# A minibinder against a strand and loop of UlaG

The binder covers a patch of two short strands and their connecting loop on UlaG, an L-ascorbate metabolism protein of the beta-lactamase superfamily from a Chloroflexota bacterium. This surface mixes acidic side chains, hydrophobic ones and exposed backbone. All structures and binding outcomes here are predictions from modelled complexes, not measurements.

Target sequence: MDIAWIGHAAFRLRGRDAAVVLDPCPSSTGFRLGRPQADIVTISNPAPEHAWAQGVGGEPAHLDAPGEYEIHNVLVTSVVTNRPAVARPAPDPDEPADGDEPDKPLTPPPTPTPPTATVIRNLGFVVTIDEVVVAHLGDLRSEPSPQAMEELSRADVLLIPVGGNGHLDAKTAVKVAGAIDARLVIPMLYKVGPETALLDPVDAFLSAMGAAAPETLDNHINVTSGGLGQHTVVQVLAPRGV

Starting binder, 66 residues: MSREDIIVRIRDDNAAFIRHIIREVNREAKRNDGYVRIRIRIYPDEDDDDGDERIIRIEIEIEPDR

The two are predicted to dock like this:
């Protein structure tokens, strides 16, 4: 299986039978999605930065609800993780959108009596391709529940946010990565240069994991179930969508 | 929990049909805070002399108490 980092939280997984794009990102993130081809798109949450499914080619199925899916010999399990944030009504990512030029947000109510805070769902996606189990934590912002951890702990490969600034911070990310105990850990959602979001560099996460920054970076890695070692390896990738 | 089995013969591009089914299932699950279980299997239609028809079997369950 091939794992490519596009940028932000966007990844492409390619197996023998299918390709999956996770959390496709629009150019407003500072990264170019590049119209990757896929059979499946997974969307961890409705925030525009994670949900630009229209940028993916190949007529993919869009998975954005909690569940268990078997499509194209790909197994996908999505688990609810909660984001403690005030939600705005998010557009349904399956609704027709003026996707090339989205309208500016309409005027919010001018008199903000804050509504009771609603929790925006974030879905952790556990994707099995070619007997390799990949967990993508989306915009996880706190430790998952014990129920969510039961599924996430199946991961051979963990794609985890580490950039803080309201996203998962490096210290919490290390704790989550240790609890999941994947054989390969790939950080995402951190400062690399093109991003428009305020994010921390990966260095604090690497240091706390006992990993070294590599001198050169690929934008992808090939993984097989038999090729994974017995100890955790942190793999830093360059974003492809620069 | 109700479980549905759907069997369809289709001649052409099954990707658009699969995408449509997943969209409707996800939409229904989101409306009801449901949990989806779906399996889609595609078989050649062995009774089809032209070899261009496919049988799509879809097993769907949505749990309303997620």
């Amino acid at each position: 299986m091939d794992i490519a980092w596009i940028g932000h939280a966007a990844f492409r997984l390619r197996g023998r039978d299918a390709a999956v794009v996770l959390d496709p990102c629009p150019s407003s993130t500072g990264f170019r999605l590049g119209r990757p081809q896929a059979d499946i798109v997974t969307i961890s949450n409705p925030a525009p930065e994670h949900a630009w499914a229209q940028g993916v080619g190949g007529e993919p199925a869009h998975l954005d609800a909690p569940g268990e899916y078997e499509i194209h010999n790909v197994l996908v399990t999505s688990v609810v993780t909660n984001r403690p944030a005030v939600a705005r009504p998010a557009p349904d990512p399956d609704e027709p959108a003026d996707g090339d030029e989205p309208d500016k947000p309409l005027t919010p109510p001018p008199t903000p009596t804050p509504p009771t805070a609603t929790v925006i769902r974030n879905l952790g996606f556990v994707v099995t391709i070619d007997e390799v189990v990949v967990a993508h934590l989306g915009d996880l912002r706190s430790e998952p529940s014990p129920q969510a951890m039961e599924e996430l702990s199946r991961a051979d490969v963990l794609l985890i946010p580490v950039g803080g600034n309201g996203h998962l911070d490096a210290k919490t990310a290390v704790k989550v990565a240790g609890a999941i105990d994947a054989r390969l850990v790939i950080p995402m959602l951190y400062k690399v240069g093109p991003e428009t979001a305020l994010l921390d560099p990966v260095d604090a996460f690497l240091s706390a994991m006992g990993a070294a920054a590599p001198e050169t970076l690929d934008n992808h890695i090939n993984v097989t179930s038999g090729g994974l070692g017995q100890h955790t390896v942190v793999q830093v990738l360059a974003p492809r969508g620069v | 929990m109700s479980r549905e089995d759907i069997i369809v013969r289709i001649r052409d591009d099954n990707a658009a049909f699969i995408r449509h089914i997943i969209r409707e299932v996800n939409r229904e699950a989101k409306r009801n805070d449901g949990y989806v279980r779906i399996r889609i299997r595609i078989y050649p239609d062995e009774d089809d002399d032209d070899g261009d028809e496919r049988i799509i079997r879809i097993e769907i369950e949505i749990e309303p108490d997620r």

The binder's second strand pairs with the target backbone at Pro66, Glu68 and Glu70. Its helix lies alongside, over target residues Glu59 to Ala65, and also reaches Tyr69 and Ile71. Each mutant is made from the running best, initially this starting binder, and compared with it.

## The helix and the paired strand

The predicted affinity of the Ile22→Val, Asn26→Gln mutant rises far above that of the starting binder. Both positions are in the helix. Asn26 hydrogen-bonds to target Tyr69 and the Asp64 backbone, and rests against Ala65. Gln26 keeps these contacts, adds hydrogen bonds to the His62 and Ala65 backbone, and packs against Leu63 and Tyr69. Val22 still meets target Ala61 but gives up Leu63 and Ile71, while binder Lys30 gains contact with Ala65. Glutamine's longer reach may explain the gain, though neither mutation is tested alone. Both are carried forward.

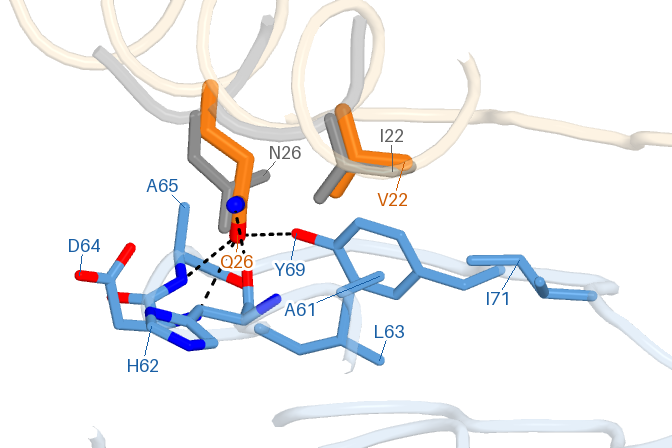
Asn26→Gln and Ile22→Val, with old side chains gray, new ones orange, and target residues including Ala61, Leu63, Ala65 and Tyr69 blue. Only one of the repeated predictions is pictured each time, with dashes for its possible hydrogen bonds; some don't hold up in repeat predictions, and the text doesn't count them.

Given Val25→Ala and Ile40→Val, binding is predicted to rise. Helix position 25 has no lasting target contact with either side chain. In the paired strand, Val40 keeps isoleucine's backbone hydrogen bond to target Glu70 and its packing against Ile71. Binder Arg37 gains packing against target Glu68, and Val22 loses touch with Ala61. These small shifts do not clearly explain the improvement. The mutant becomes the running best.

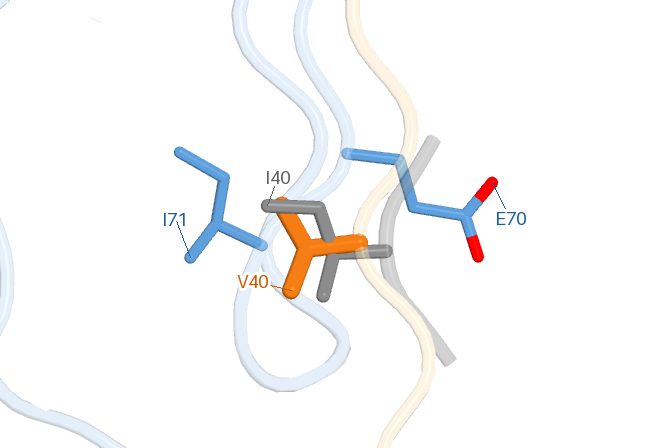
Ile40→Val beside target Glu70 and Ile71.

## Positions outside the contact surface

Introducing Arg11→Thr and Arg57→Asp lowers the binder's predicted affinity. Position 11 is in a loop and position 57 in the third strand, and neither holds a target contact before or after. The contacts leave the drop unexplained, although a more negative binder might suit this acidic patch less well. The pair is discarded.

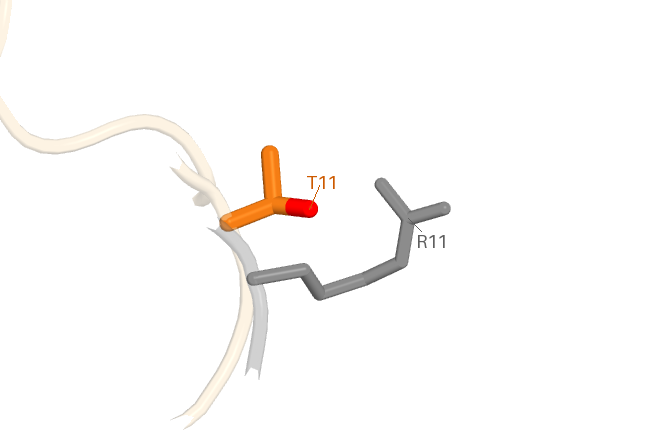
Arg11→Thr, with no target residue near enough to draw.

The Glu61→Asp, Arg66→Asn mutant is expected to stay about level with the running best. These binder residues, in the third strand and at the chain's end, make no steady contact with the target in either form, which fits the neutral result. Neither mutation is kept.

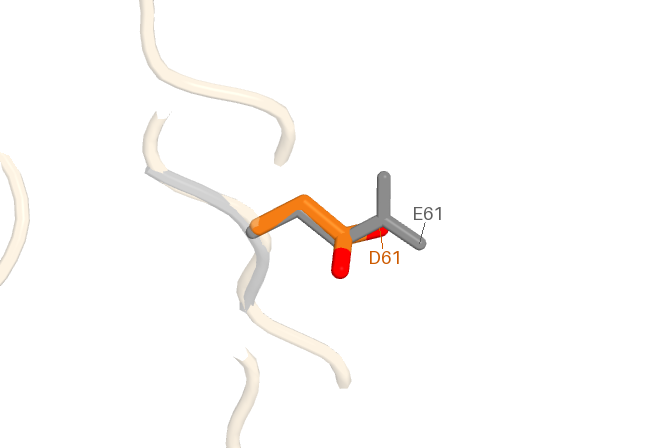
Glu61→Asp, with no target residue within drawing range.

## The target's glutamates and central loop

With Arg37→Asn and Arg39→Asn, predicted binding drops. The arginines project from the paired strand, lying against target Glu68 and Glu70 respectively and forming salt bridges with them. Asparagine is shorter and uncharged: Asn37 hardly reaches Glu68, and Asn39 offers Glu70 a hydrogen bond instead. Binder Arg41 also loses its salt bridge to Glu70, and Gln26 its packing against target Leu63. Poorer charge pairing and coverage of the glutamates are likely causes, and the arginines stay.

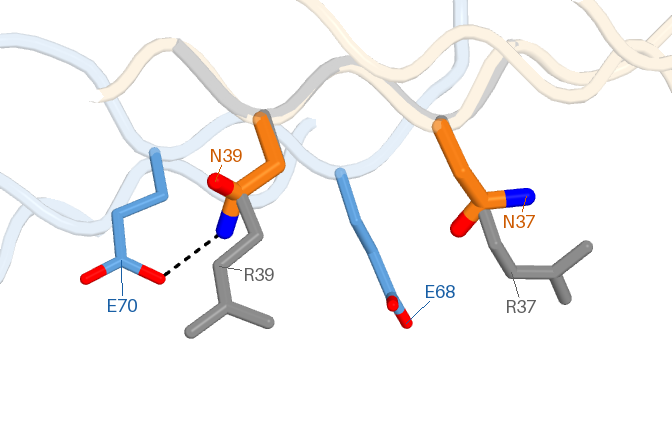
Arg37→Asn and Arg39→Asn opposite target Glu68 and Glu70.

Introducing Gln26→Leu and Arg41→His leaves predicted affinity about the same. Leu26 cannot make glutamine's side-chain hydrogen bonds, but it still fits against target Leu63, Ala65 and Tyr69. On the paired strand, His41 only grazes target Glu70, where arginine forms a salt bridge. Elsewhere, binder Val22 regains target Ala61, Asp13 is no longer near the like-charged Glu59, and Lys30 stops packing against Asp64. The result suggests that filling the space at position 26 matters more than hydrogen bonding there. The running best is unchanged.

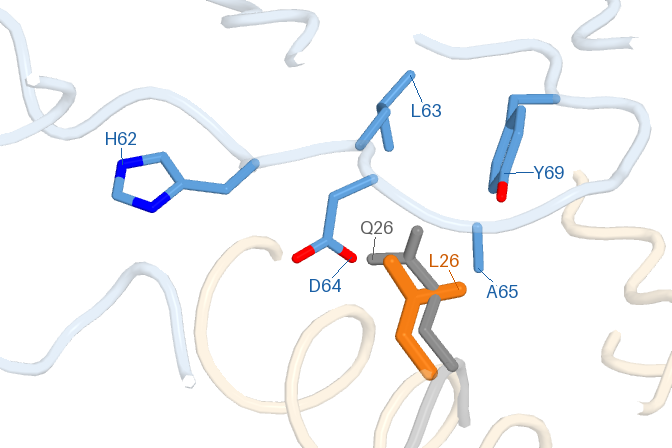
Gln26→Leu among target His62, Leu63, Asp64, Ala65 and Tyr69.

## Along the strand pairing and the adjacent helix

The Val36→Pro, Ile38→Val mutant's predicted affinity sinks far below the running best. Val36 pairs its backbone with target Pro66 and Glu68 and leans on Tyr69. Proline has no backbone NH to donate, and Pro36 loses the bond to Pro66 along with the Tyr69 contact. It keeps the Glu68 bond and sits against Pro66 and Gly67. Binder Tyr35 also loses its hydrogen bond to Glu68, and Gln26 and Lys30 lose some packing. Because Val38 preserves isoleucine's contacts, proline's disruption of the pairing is the likelier cause. Both mutations are dropped.

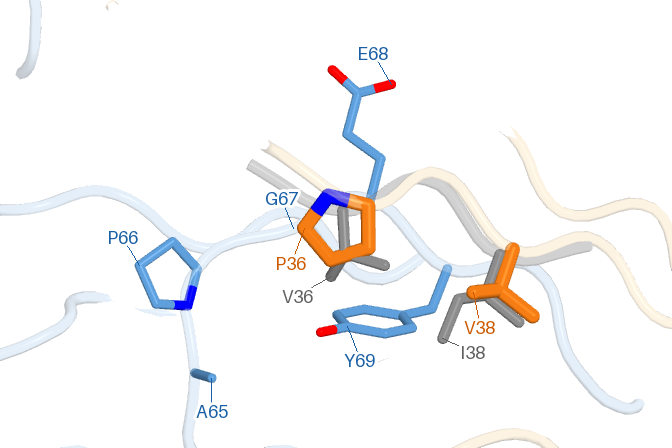
Val36→Pro and Ile38→Val along target Ala65 to Tyr69.

Given Arg23→Ile and Arg39→Lys, modelled binding stays roughly level. In the helix, Ile23 picks up a contact with target His62 that arginine lacks. Lys39 still lies against target Glu70 but forms no salt bridge, despite its positive charge. Binder Ala16 gains a backbone hydrogen bond to target Glu59, Asp13 no longer sits close to that residue, and Val22 touches Ala61 again. Gains and losses may cancel, or each may be minor. The pair is not adopted.

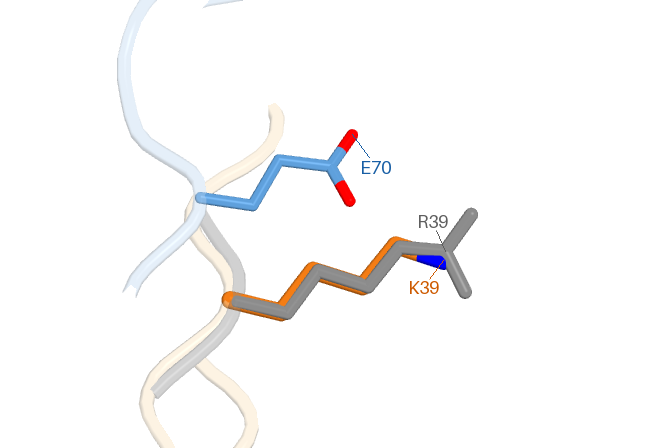
Arg39→Lys next to target Glu70.

Introducing Gln26→Phe and Val40→Met sharply lowers predicted affinity. The binder cannot be placed reliably on the target, so there are no new contacts to read. A rigid aromatic ring may be too bulky for the space by target Leu63, Ala65 and Tyr69 that accepts glutamine or leucine, and methionine may fit poorly against Ile71. Their effects cannot be separated, and neither is kept.

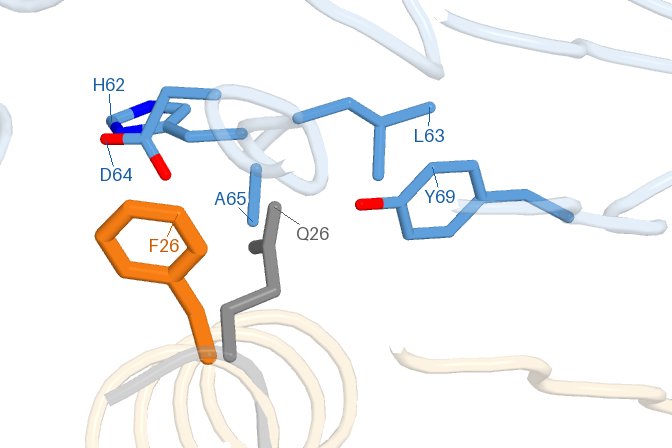
Gln26→Phe laid onto the earlier design's pose, near target His62 to Ala65 and Tyr69.

The Arg23→His, Arg41→Gln mutant's computed affinity stays about level with the running best. Neither arginine nor histidine at helix position 23 engages the target steadily. Gln41 gives up the salt bridge to target Glu70 and makes nothing in its place, so that bridge again appears dispensable. The running best stands.

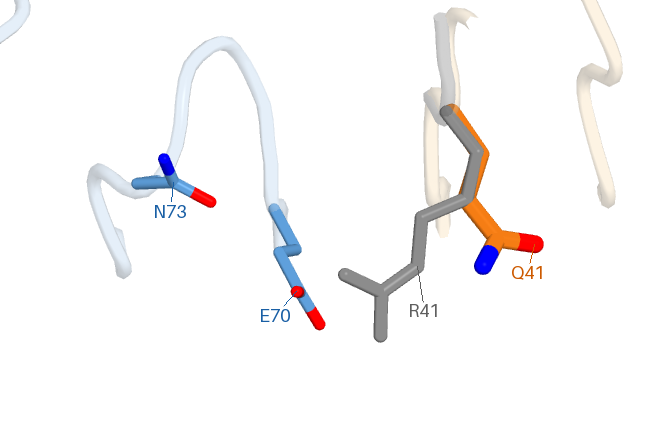
Arg41→Gln near target Glu70 and Asn73.

## The ends of the paired strand and the helix face

With Arg23→Lys and Tyr35→Phe, binding is expected to stay much the same. Lys23, like arginine, has no regular partner on the target. At the start of the paired strand, Phe35 covers target Pro66, Gly67 and Glu68 as tyrosine does, but lacks the hydroxyl that hydrogen-bonds to Glu68. Binder Arg37 also loses its packing against Glu68. The ring alone seems sufficient at position 35. Neither mutation is carried forward.

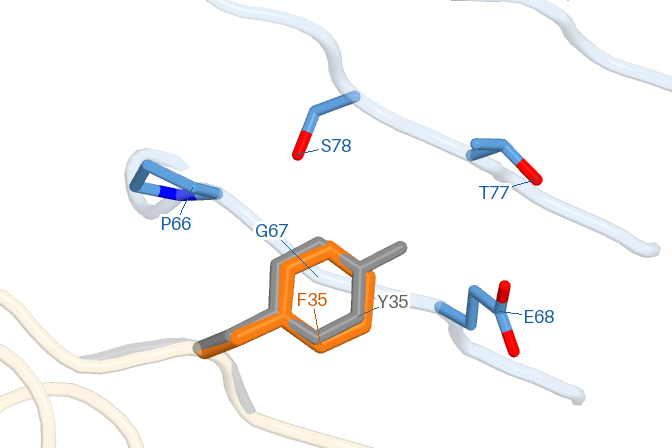
Tyr35→Phe with target Pro66, Gly67, Glu68, Thr77 and Ser78.

Introducing Arg19→Ala and Gln26→Leu roughly preserves predicted affinity. In the helix, Arg19 lies across target Pro60 and Ala61, which the small alanine only brushes. Leu26 again retains the packing against target Leu63, Ala65 and Tyr69 without the hydrogen bonds. Binder Val22 recovers contact with Ala61, while Lys30 loses Ala65. This supports the importance of fit at position 26 and suggests that Arg19 is replaceable. The running best is retained.

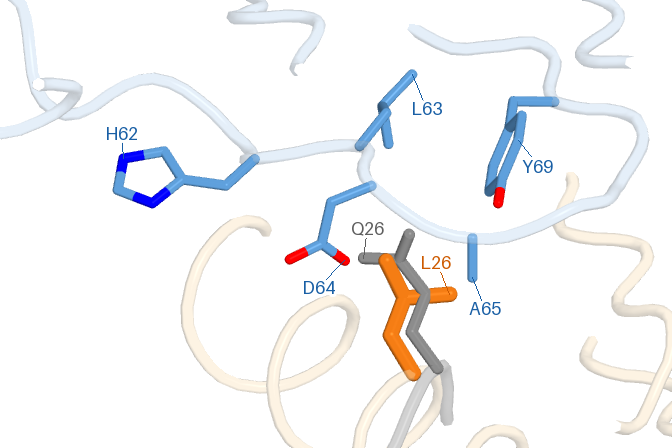
Gln26→Leu facing target His62 to Ala65 and Tyr69.

The Tyr35→Trp, Val40→Tyr mutant is predicted to fall below the running best in affinity. Trp35 still covers target Pro66 to Glu68, but the hydrogen bond to Glu68 goes, as does binder Arg37's packing there. Tyr40 keeps the backbone bond to target Glu70 and extends its packing from Ile71 to His72. The Phe35 mutant tolerates the same losses, so the contacts alone do not explain this drop. Extra bulk at either end of the strand may be responsible. The pair is set aside.

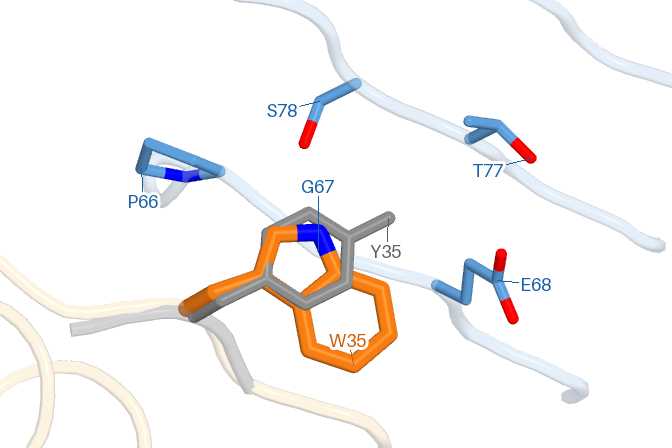
Tyr35→Trp with target Pro66, Gly67, Glu68, Thr77 and Ser78.

Given Arg41→Gln and Asp49→Pro, predicted binding holds about level. Gln41 once more loses the salt bridge to target Glu70, while loop position 49 has no steady target contact as either aspartate or proline. Binder Asp13 is no longer close to target Glu59. The outcome agrees with the other replacements of Arg41, and the running best remains.

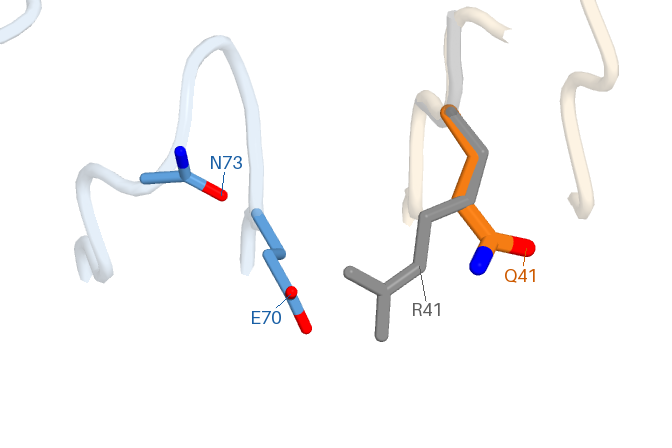
Arg41→Gln alongside target Glu70 and Asn73.

Introducing Ala16→Val and Val36→Gln greatly lowers predicted affinity. The binder shifts on the target. Gln36 only skims target Pro66, losing valine's backbone bonds to Pro66 and Glu68 and its packing against Tyr69. In the helix, Val16 presses on target Glu59, which alanine scarcely reaches, and Arg19 gains a salt bridge to it, but these additions evidently do not compensate. Valine's branched, nonpolar side chain favors strand geometry, so replacing it with a flexible polar one plausibly loosens the pairing, although Val16 may contribute to the shift. Neither mutation is kept.

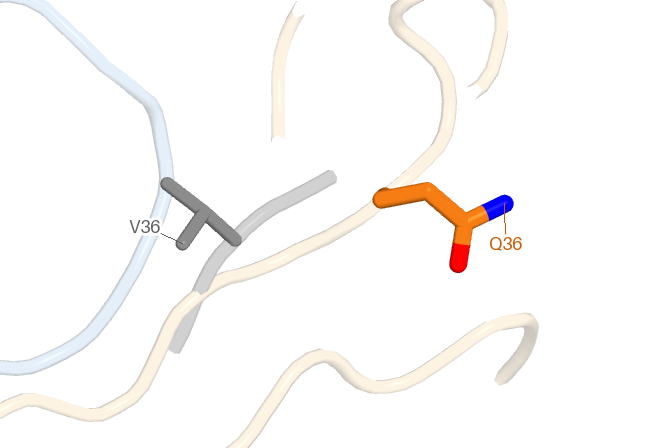
Val36→Gln with the old binder laid onto the new pose and no target residue close enough to draw.

## The whole interface

The best design overall is the second mutant, which carries Ile22→Val, Val25→Ala, Asn26→Gln and Ile40→Val. It is predicted to bind far better than the starting binder, and its interface is modelled with confidence.

Final sequence: MSREDIIVRIRDDNAAFIRHIVREAQREAKRNDGYVRIRVRIYPDEDDDDGDERIIRIEIEIEPDR

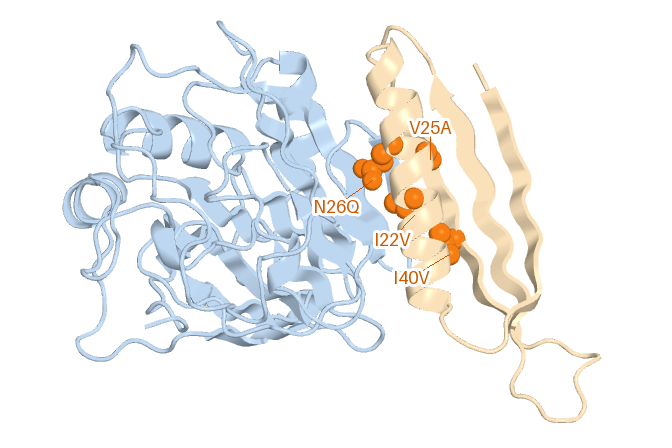
The final complex, with the target pale blue, the binder pale orange and side chains that differ from the start as orange spheres.

The predictions favor a binder strand that pairs with target Pro66, Glu68 and Glu70 through branched hydrophobic residues: Val36 and Ile38 against target Tyr69, and Val40 against Ile71. Between them, long positive side chains at binder positions 37 and 39 suit Glu68 and Glu70, with lysine tolerated at 39. Tyrosine or phenylalanine at position 35 covers target Pro66 to Glu68. On the helix, position 26 does best with glutamine or leucine fitted against target Leu63, Ala65 and Tyr69. Binder Lys30 forms a salt bridge with target Asp64, though its contribution is untested, and positions 19, 23 and 41 tolerate the replacements tried.

The predictions argue against proline or glutamine at binder position 36, short neutral residues at both 37 and 39, and the bulkier combinations of Phe26 with Met40 or Trp35 with Tyr40. They also disfavor Thr11 with Asp57, away from the contact surface. Because the mutations all come in pairs, the preference at any single position remains an inference.